Designing a minibinder against a Novel toxin 21 domain-containing protein

A surface made mostly of loops, with charged and polar side chains scattered among hydrophobic ones, poses a chemical problem: a binder must cover the nonpolar patches while giving the polar groups partners in place of water. The target here, a Novel toxin 21 domain-containing protein from Bdelloidea, presented such a site. All structures and outcomes described are computed predictions, not laboratory measurements.

Target sequence: MANRTSRPRMREDEAEELIVAQGYRKTNMRLHGRSVYYNPQKPNNIQYITYDVDGHNGGVWKAGNKKWAENGGRSASRSGTYDENLNKIGD

Starting 68-residue binder: QNISGEQLADFAKDAQEWFEKGIPFTPKELEAEIENILAIAAQQPQSPEDKKNIKKLKKLLKKVKAKQ

Modelled complex:
């Protein structure tokens, strides 16, 4: 059976173009097998983002602060799910 | 593009830590990030605290360049 997942319509490479244009830069850090992108000019809670492979609610990015990123995403209460333009769409 | 005083201070602290640990950026990538932030900060008004953090970043940039 084809698995129609809730993954975001936009692929990671397409979504990357949008956030790089906003000033995010790819780091050598990875969360759940995906690259982490960083932008110090963003509010603290979205300075670190990684592609949301589940995309259950149409999300493109999971985002958080430095502590969230360094602790393997364990501080889930401080992360959120965001669309390709970094509008928050869920927790 | 703008950077707040708080963002600049956080970046200066994080960049120093990253230089010491060598992650999440390589020295070359960290050099580029520091130069970008310094360029942004140079184009806006600077508080005394901003000038202190800019000074820290300029010193760090020299160390990062020397390591390569």
């Amino acid at each position: 059976m084809a698995n129609r997942t809730s993954r975001p319509r936009m692929r990671e490479d397409e979504a990357e173009e949008l956030i790089v244009a906003q000033g995010y830069r790819k780091t050598n850090m990875r969360l759940h097998g995906r690259s982490v992108y960083y932008n110090p000019q963003k509010p603290n809670n979205i300075q670190y983002i990684t592609y949301d492979v589940d995309g259950h609610n149409g999300g493109v990015w999971k985002a958080g602060n430095k502590k969230w990123a360094e602790n393997g995403g364990r501080s889930a209460s401080r992360s959120g799910t965001y669309d390709e333009n970094l509008n928050k769409i869920g927790d | 593009q703008n950077i707040s005083g708080e963002q600049l201070a956080d970046f200066a602290k994080d960049a120093q830590e990253w230089f010491e640990k060598g992650i999440p950026f390589t020295p070359k990538e960290l050099e580029a990030e520091i130069e970008n932030i310094l360029a942004i900060a140079a184009q806006q008004p600077q508080s005394p605290e901003d000038k202190k953090n800019i000074k820290k970043l300029k010193k760090l940039l020299k160390k990062v360049k020397a390591k390569q």

The binder's first helix laid F11 and W18 against target Y38, with D14 and E17 beside target K66. The following loop, carrying P24 and F25, ran along target T27 to M29, and the second helix set I37 and I40 against target P40 and Q41. Each design was compared with the parent sequence, the best so far, from which it was made.

The first design, F11L with E33K, ranked far lower. Binder F11 had rested on target Y38 and P40, and binder E33 on target R25, but the variant could not be placed reliably. Leucine may have covered the rings less well, or lysine may have repelled the arginine.

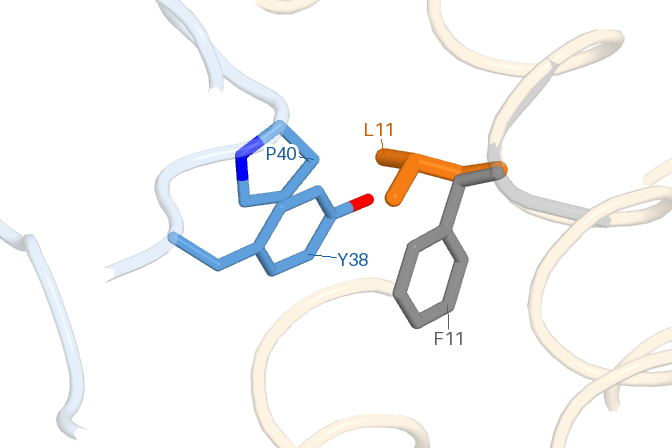
F11L is overlaid on the parent's pose, with the old side chain gray, the new one orange and target Y38 and P40 blue. These views use one predicted model apiece and draw its polar contacts as dashes; the text counts only contacts that most of the models share.

Pairing F11W with D14S gave much weaker predicted binding. No dependable complex emerged. Tryptophan kept an aromatic ring but perhaps fitted target Y38 and P40 poorly, while serine removed a negative charge beside target K66.

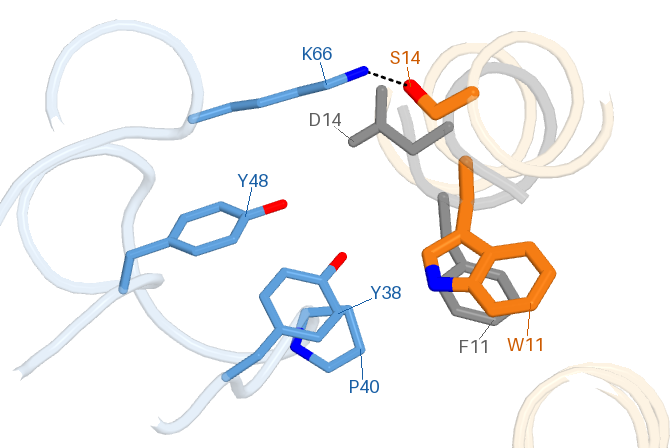
F11W and D14S are shown with target Y38, P40, Y48 and K66.

N2E, Q7Y and P24G together ranked far below the parent sequence. Binder N2 and Q7 had hydrogen bonded to target Q41, and binder P24 had lain against target T27 and M29 while pairing its backbone with target N28. The new contacts were uncertain, but glycine plausibly loosened the loop and left that patch uncovered.

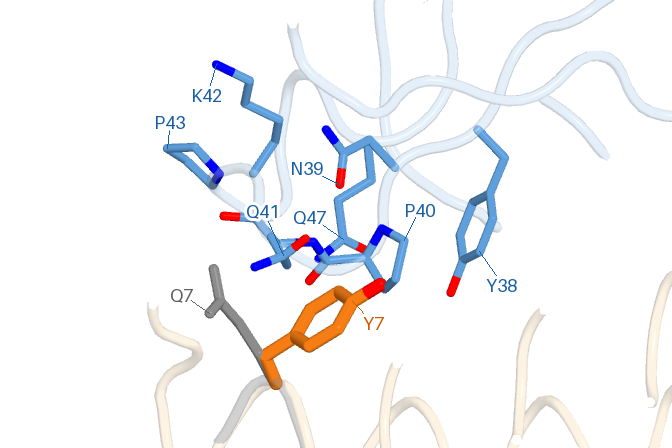
Q7Y is overlaid on the parent's pose near target P40, Q41 and K42.

The design carrying D14H, I23K and P24A was predicted to bind far more weakly, and its position on the target was unresolved. Histidine replaced the acid near target K66, and alanine offered less surface to target T27 and M29. Binder I23 had only grazed target N28, so its part was unclear.

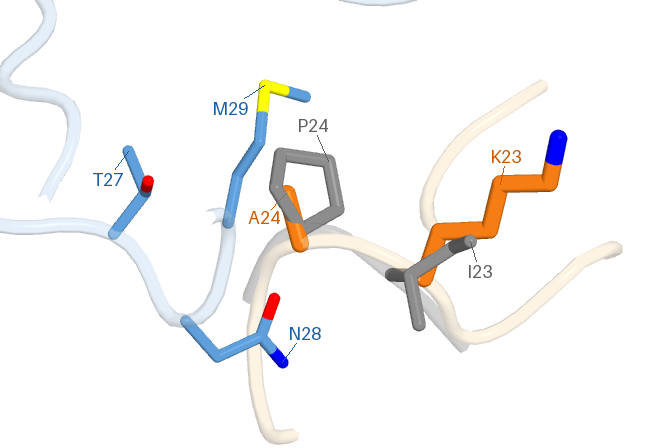
P24A and I23K are overlaid on the parent's pose beside target T27, N28 and M29.

Q7G with N36R ranked higher and became the parent sequence. Binder N36 had lacked a stable partner, whereas the longer arginine lay against target G23 and hydrogen bonded to its backbone and to target Q41, despite the nearby positive charge of target R25. Glycine gave up the bonds from binder Q7 to the backbone of target Q41 and K42. Meanwhile binder Q1 gained a backbone hydrogen bond to target Q41, binder I3 settled on target P40 and Q41, and binder E33 eased away from target R25. The gains apparently outweighed the losses, though neither mutation could be credited alone.

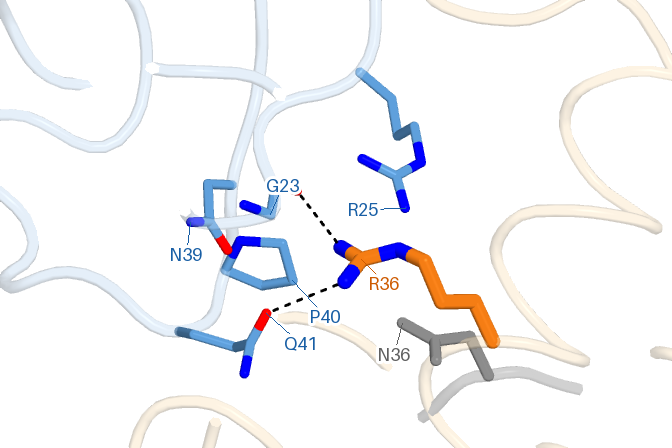
N36R is shown with target G23, R25, N39, P40 and Q41.

With D14Q and R36L, the ranking fell steeply, and no binding mode was well defined. In the parent sequence, binder D14 formed a salt bridge with target K66, which neutral glutamine could not preserve. Nor could leucine's side chain supply arginine's hydrogen bonds, so either loss may have mattered.

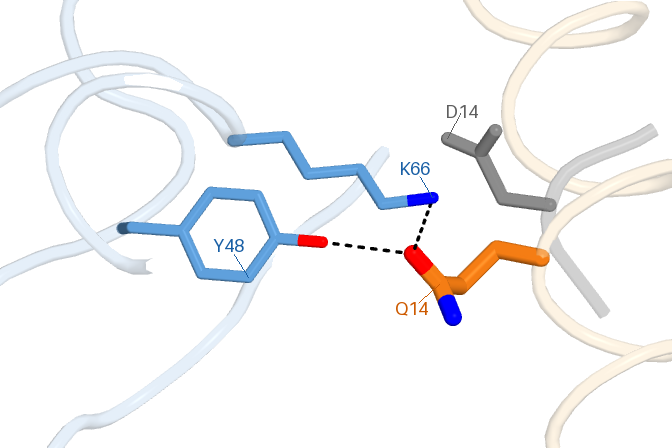
D14Q is shown with target Y48 and K66.

E17A and I23P led to weaker predicted binding. Alanine only brushed target K66, where glutamate had formed a salt bridge, and proline lost the faint contact with target N28. Binder Q1 also lost its bond to target Q41, although binder D10 gained one to target N44. The missing charge pair was a plausible contributor.

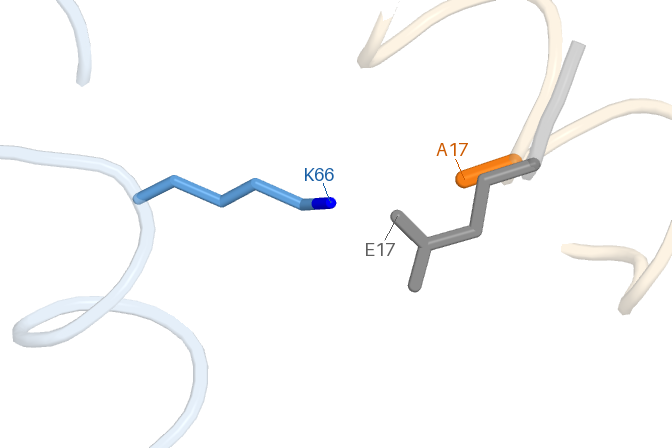
E17A is shown beside target K66.

Next came Q1E with F25W, which ranked much lower. Binder F25 had fitted against target T27 and Y38, where a larger ring may have been crowded. Binder Q1 had bonded to target Q41 through its backbone, which glutamate could in principle also do, but the modelled complex was too uncertain to tell.

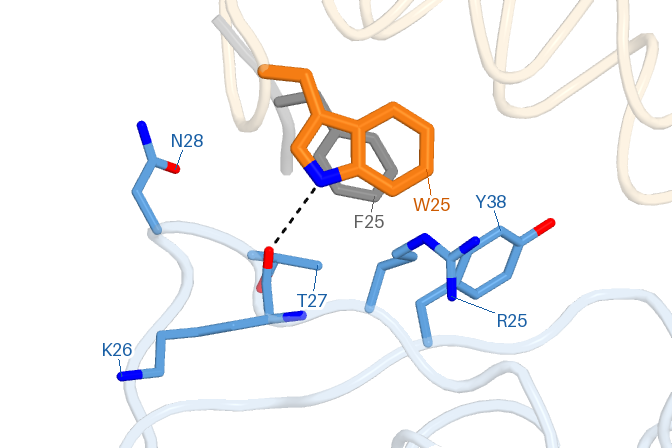
F25W is shown among target R25, T27, N28 and Y38.

Predicted binding was far weaker after E17P, P24E and E33Y, with no credible placement. Proline removed the salt bridge to target K66 and probably disturbed the first helix. Glutamate brought charge to the patch at target T27 and M29, while tyrosine added bulk near target R25.

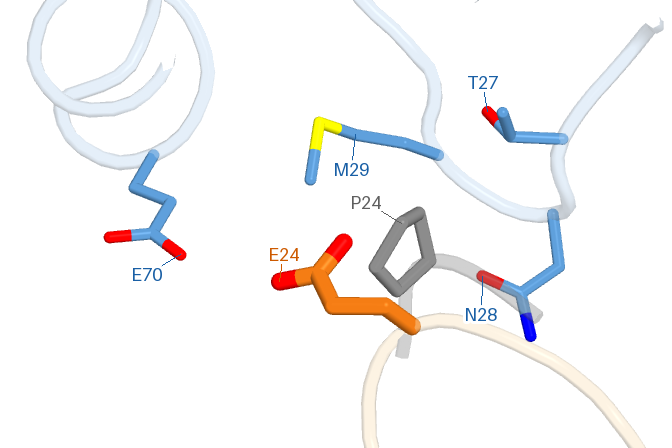
P24E is overlaid on the parent's pose with target T27, N28, M29 and E70.

The combination of I3V and I23L ranked far lower and lacked a trustworthy structure for the complex. Valine shortened a side chain that had covered target P40 and Q41, and leucine replaced one that scarcely reached target N28. These contacts did not explain so large a drop.

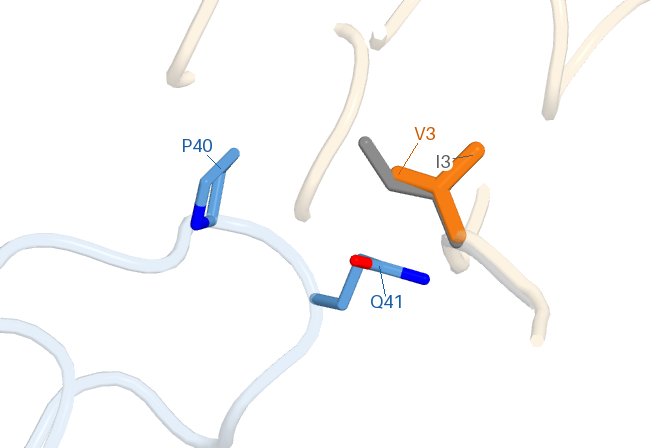
I3V is overlaid on the parent's pose beside target P40 and Q41.

A design with P24I, K28A and S47T was predicted to bind much more tightly, and all three mutations were carried forward. Isoleucine kept the packing against target T27 and M29 and the backbone pairing with target N28, and restored a further backbone bond to that residue seen in the starting binder. Binder F25 now also leaned on target R25. Unlike proline, isoleucine has a backbone NH and more freedom to adjust, which may have helped the loop fit. Binder positions 28 and 47 made no lasting target contact before or after, but could have contributed through the fold.

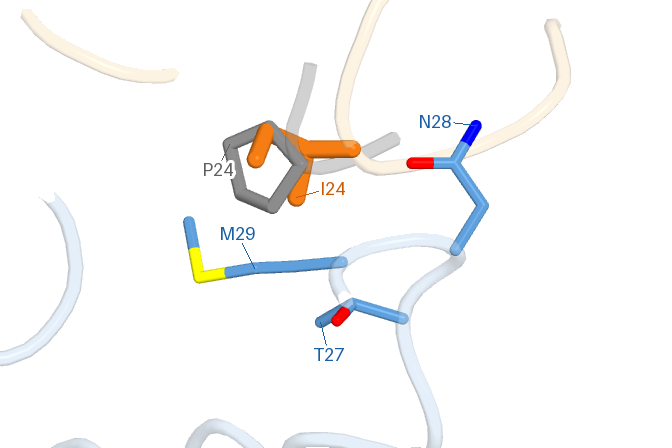
P24I is shown with target T27, N28 and M29.

I23L with E33S fell far below the new parent sequence, leaving the binding mode undetermined. Binder I23 had only skimmed target N28, as binder E33 had target R25, Y38 and P40. Such light contacts offered little explanation, although I23L had now appeared in two steep declines.

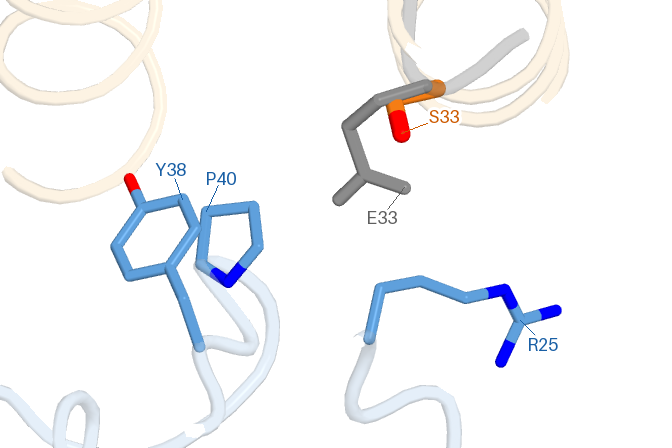
E33S is shown with target R25, Y38 and P40.

F11H, E17D and F25I together gave much weaker predicted binding and no reliable arrangement. Both phenylalanines against target Y38 were replaced, one by a polar ring and one by a branched chain, probably spoiling the packing. Aspartate kept the charge facing target K66 but had less reach.

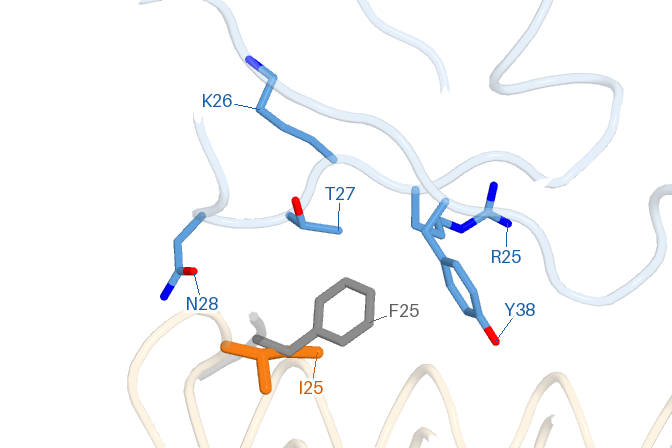
F25I is overlaid on the parent's pose near target R25, T27 and Y38.

Introducing D14W, F25K and E33Y lowered the ranking sharply. The new contacts could not be established, but the mutations removed an acid paired with target K66 and put a positive charge where phenylalanine had lain against target R25. Both changes seemed unfavorable, and tyrosine's share was unknown.

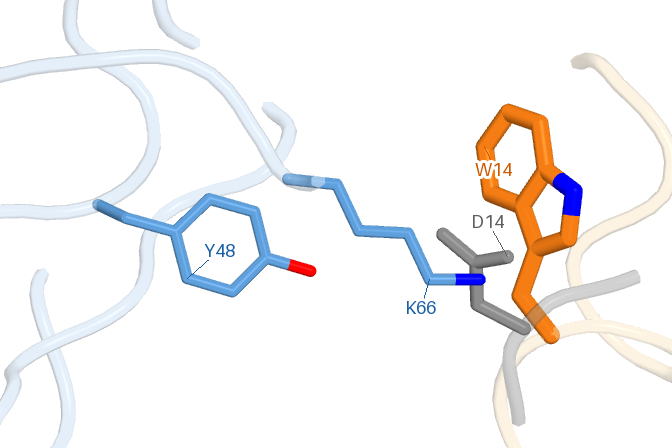
D14W is overlaid on the parent's pose with target Y48 and K66.

Q1A with I24Y ranked about level with the parent sequence, which was retained. Alanine lost the backbone bond to target Q41. Tyrosine kept the bonds to target N28 and the packing against M29, and traded contact with target T27 for a hydrogen bond to target E70. The changes may have been minor or may have cancelled.

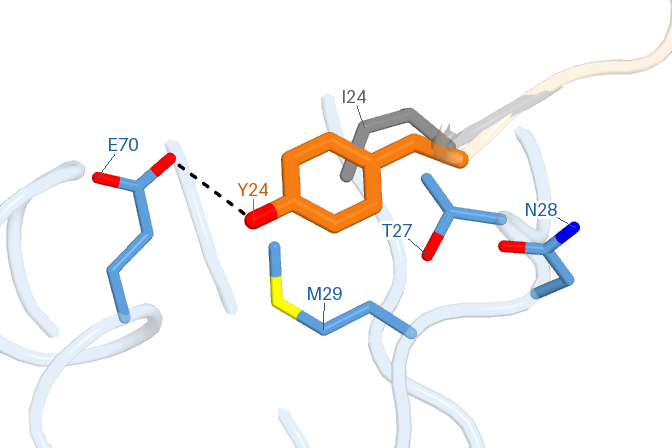
I24Y is shown with target T27, N28, M29 and E70.

The design combining N2T, D14W and R36I was predicted to bind far more weakly and had no convincing placement. Threonine could in principle have kept the backbone bond to target Q41. Likelier costs were the loss of aspartate's salt bridge to target K66 and of arginine's bonds to target G23 and Q41.

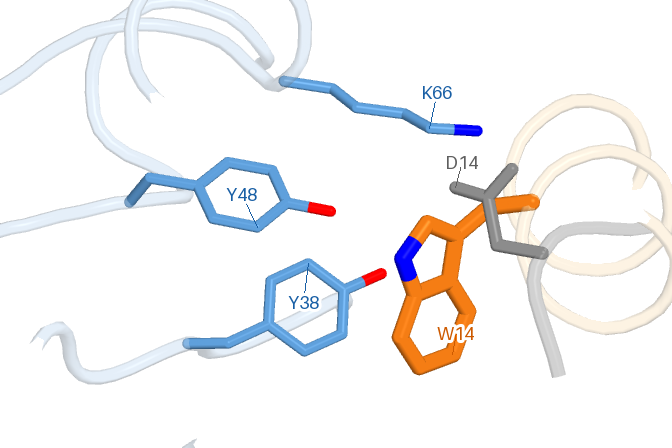
D14W is shown with target Y38, Y48 and K66.

The best design overall carried Q7G, P24I, K28A, N36R and S47T. It ranked far higher than the start, and its interface was predicted with confidence.

Final sequence: QNISGEGLADFAKDAQEWFEKGIIFTPAELEAEIERILAIAAQQPQTPEDKKNIKKLKKLLKKVKAKQ

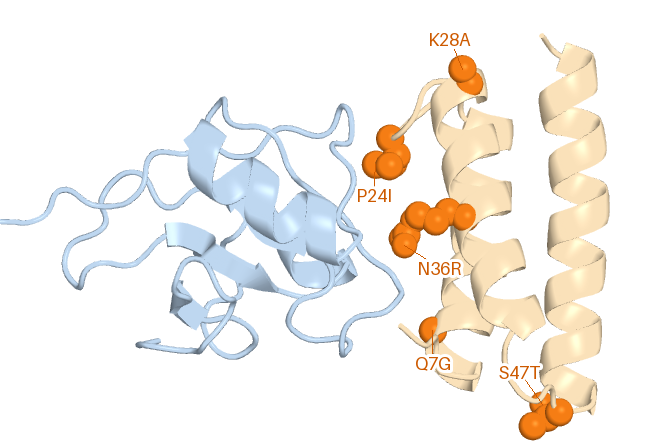
The whole final complex shows the target in pale blue and the binder in pale orange, with side chains that differ from the start as orange spheres.

The predictions favored a hydrophobic center, with binder F11, W18 and F25 around target Y38, and binder I3, I37 and I40 over target P40 and Q41. At binder position 24 they favored a substantial uncharged residue, isoleucine or possibly tyrosine, that covered target M29 while its backbone paired with target N28. At the polar edges they favored acids at binder positions 14 and 17 for target K66, arginine at 36 for target G23 and Q41, and an N-terminal backbone within reach of target Q41.

The changes to avoid were replacing either phenylalanine, removing those acids, or putting a tiny or acidic residue at binder position 24 or an aliphatic one at 36. Designs that altered binder I23 or E33 also ranked lower, despite the modest contacts there. Because every design combined mutations, these preferences remained inferences about individual positions.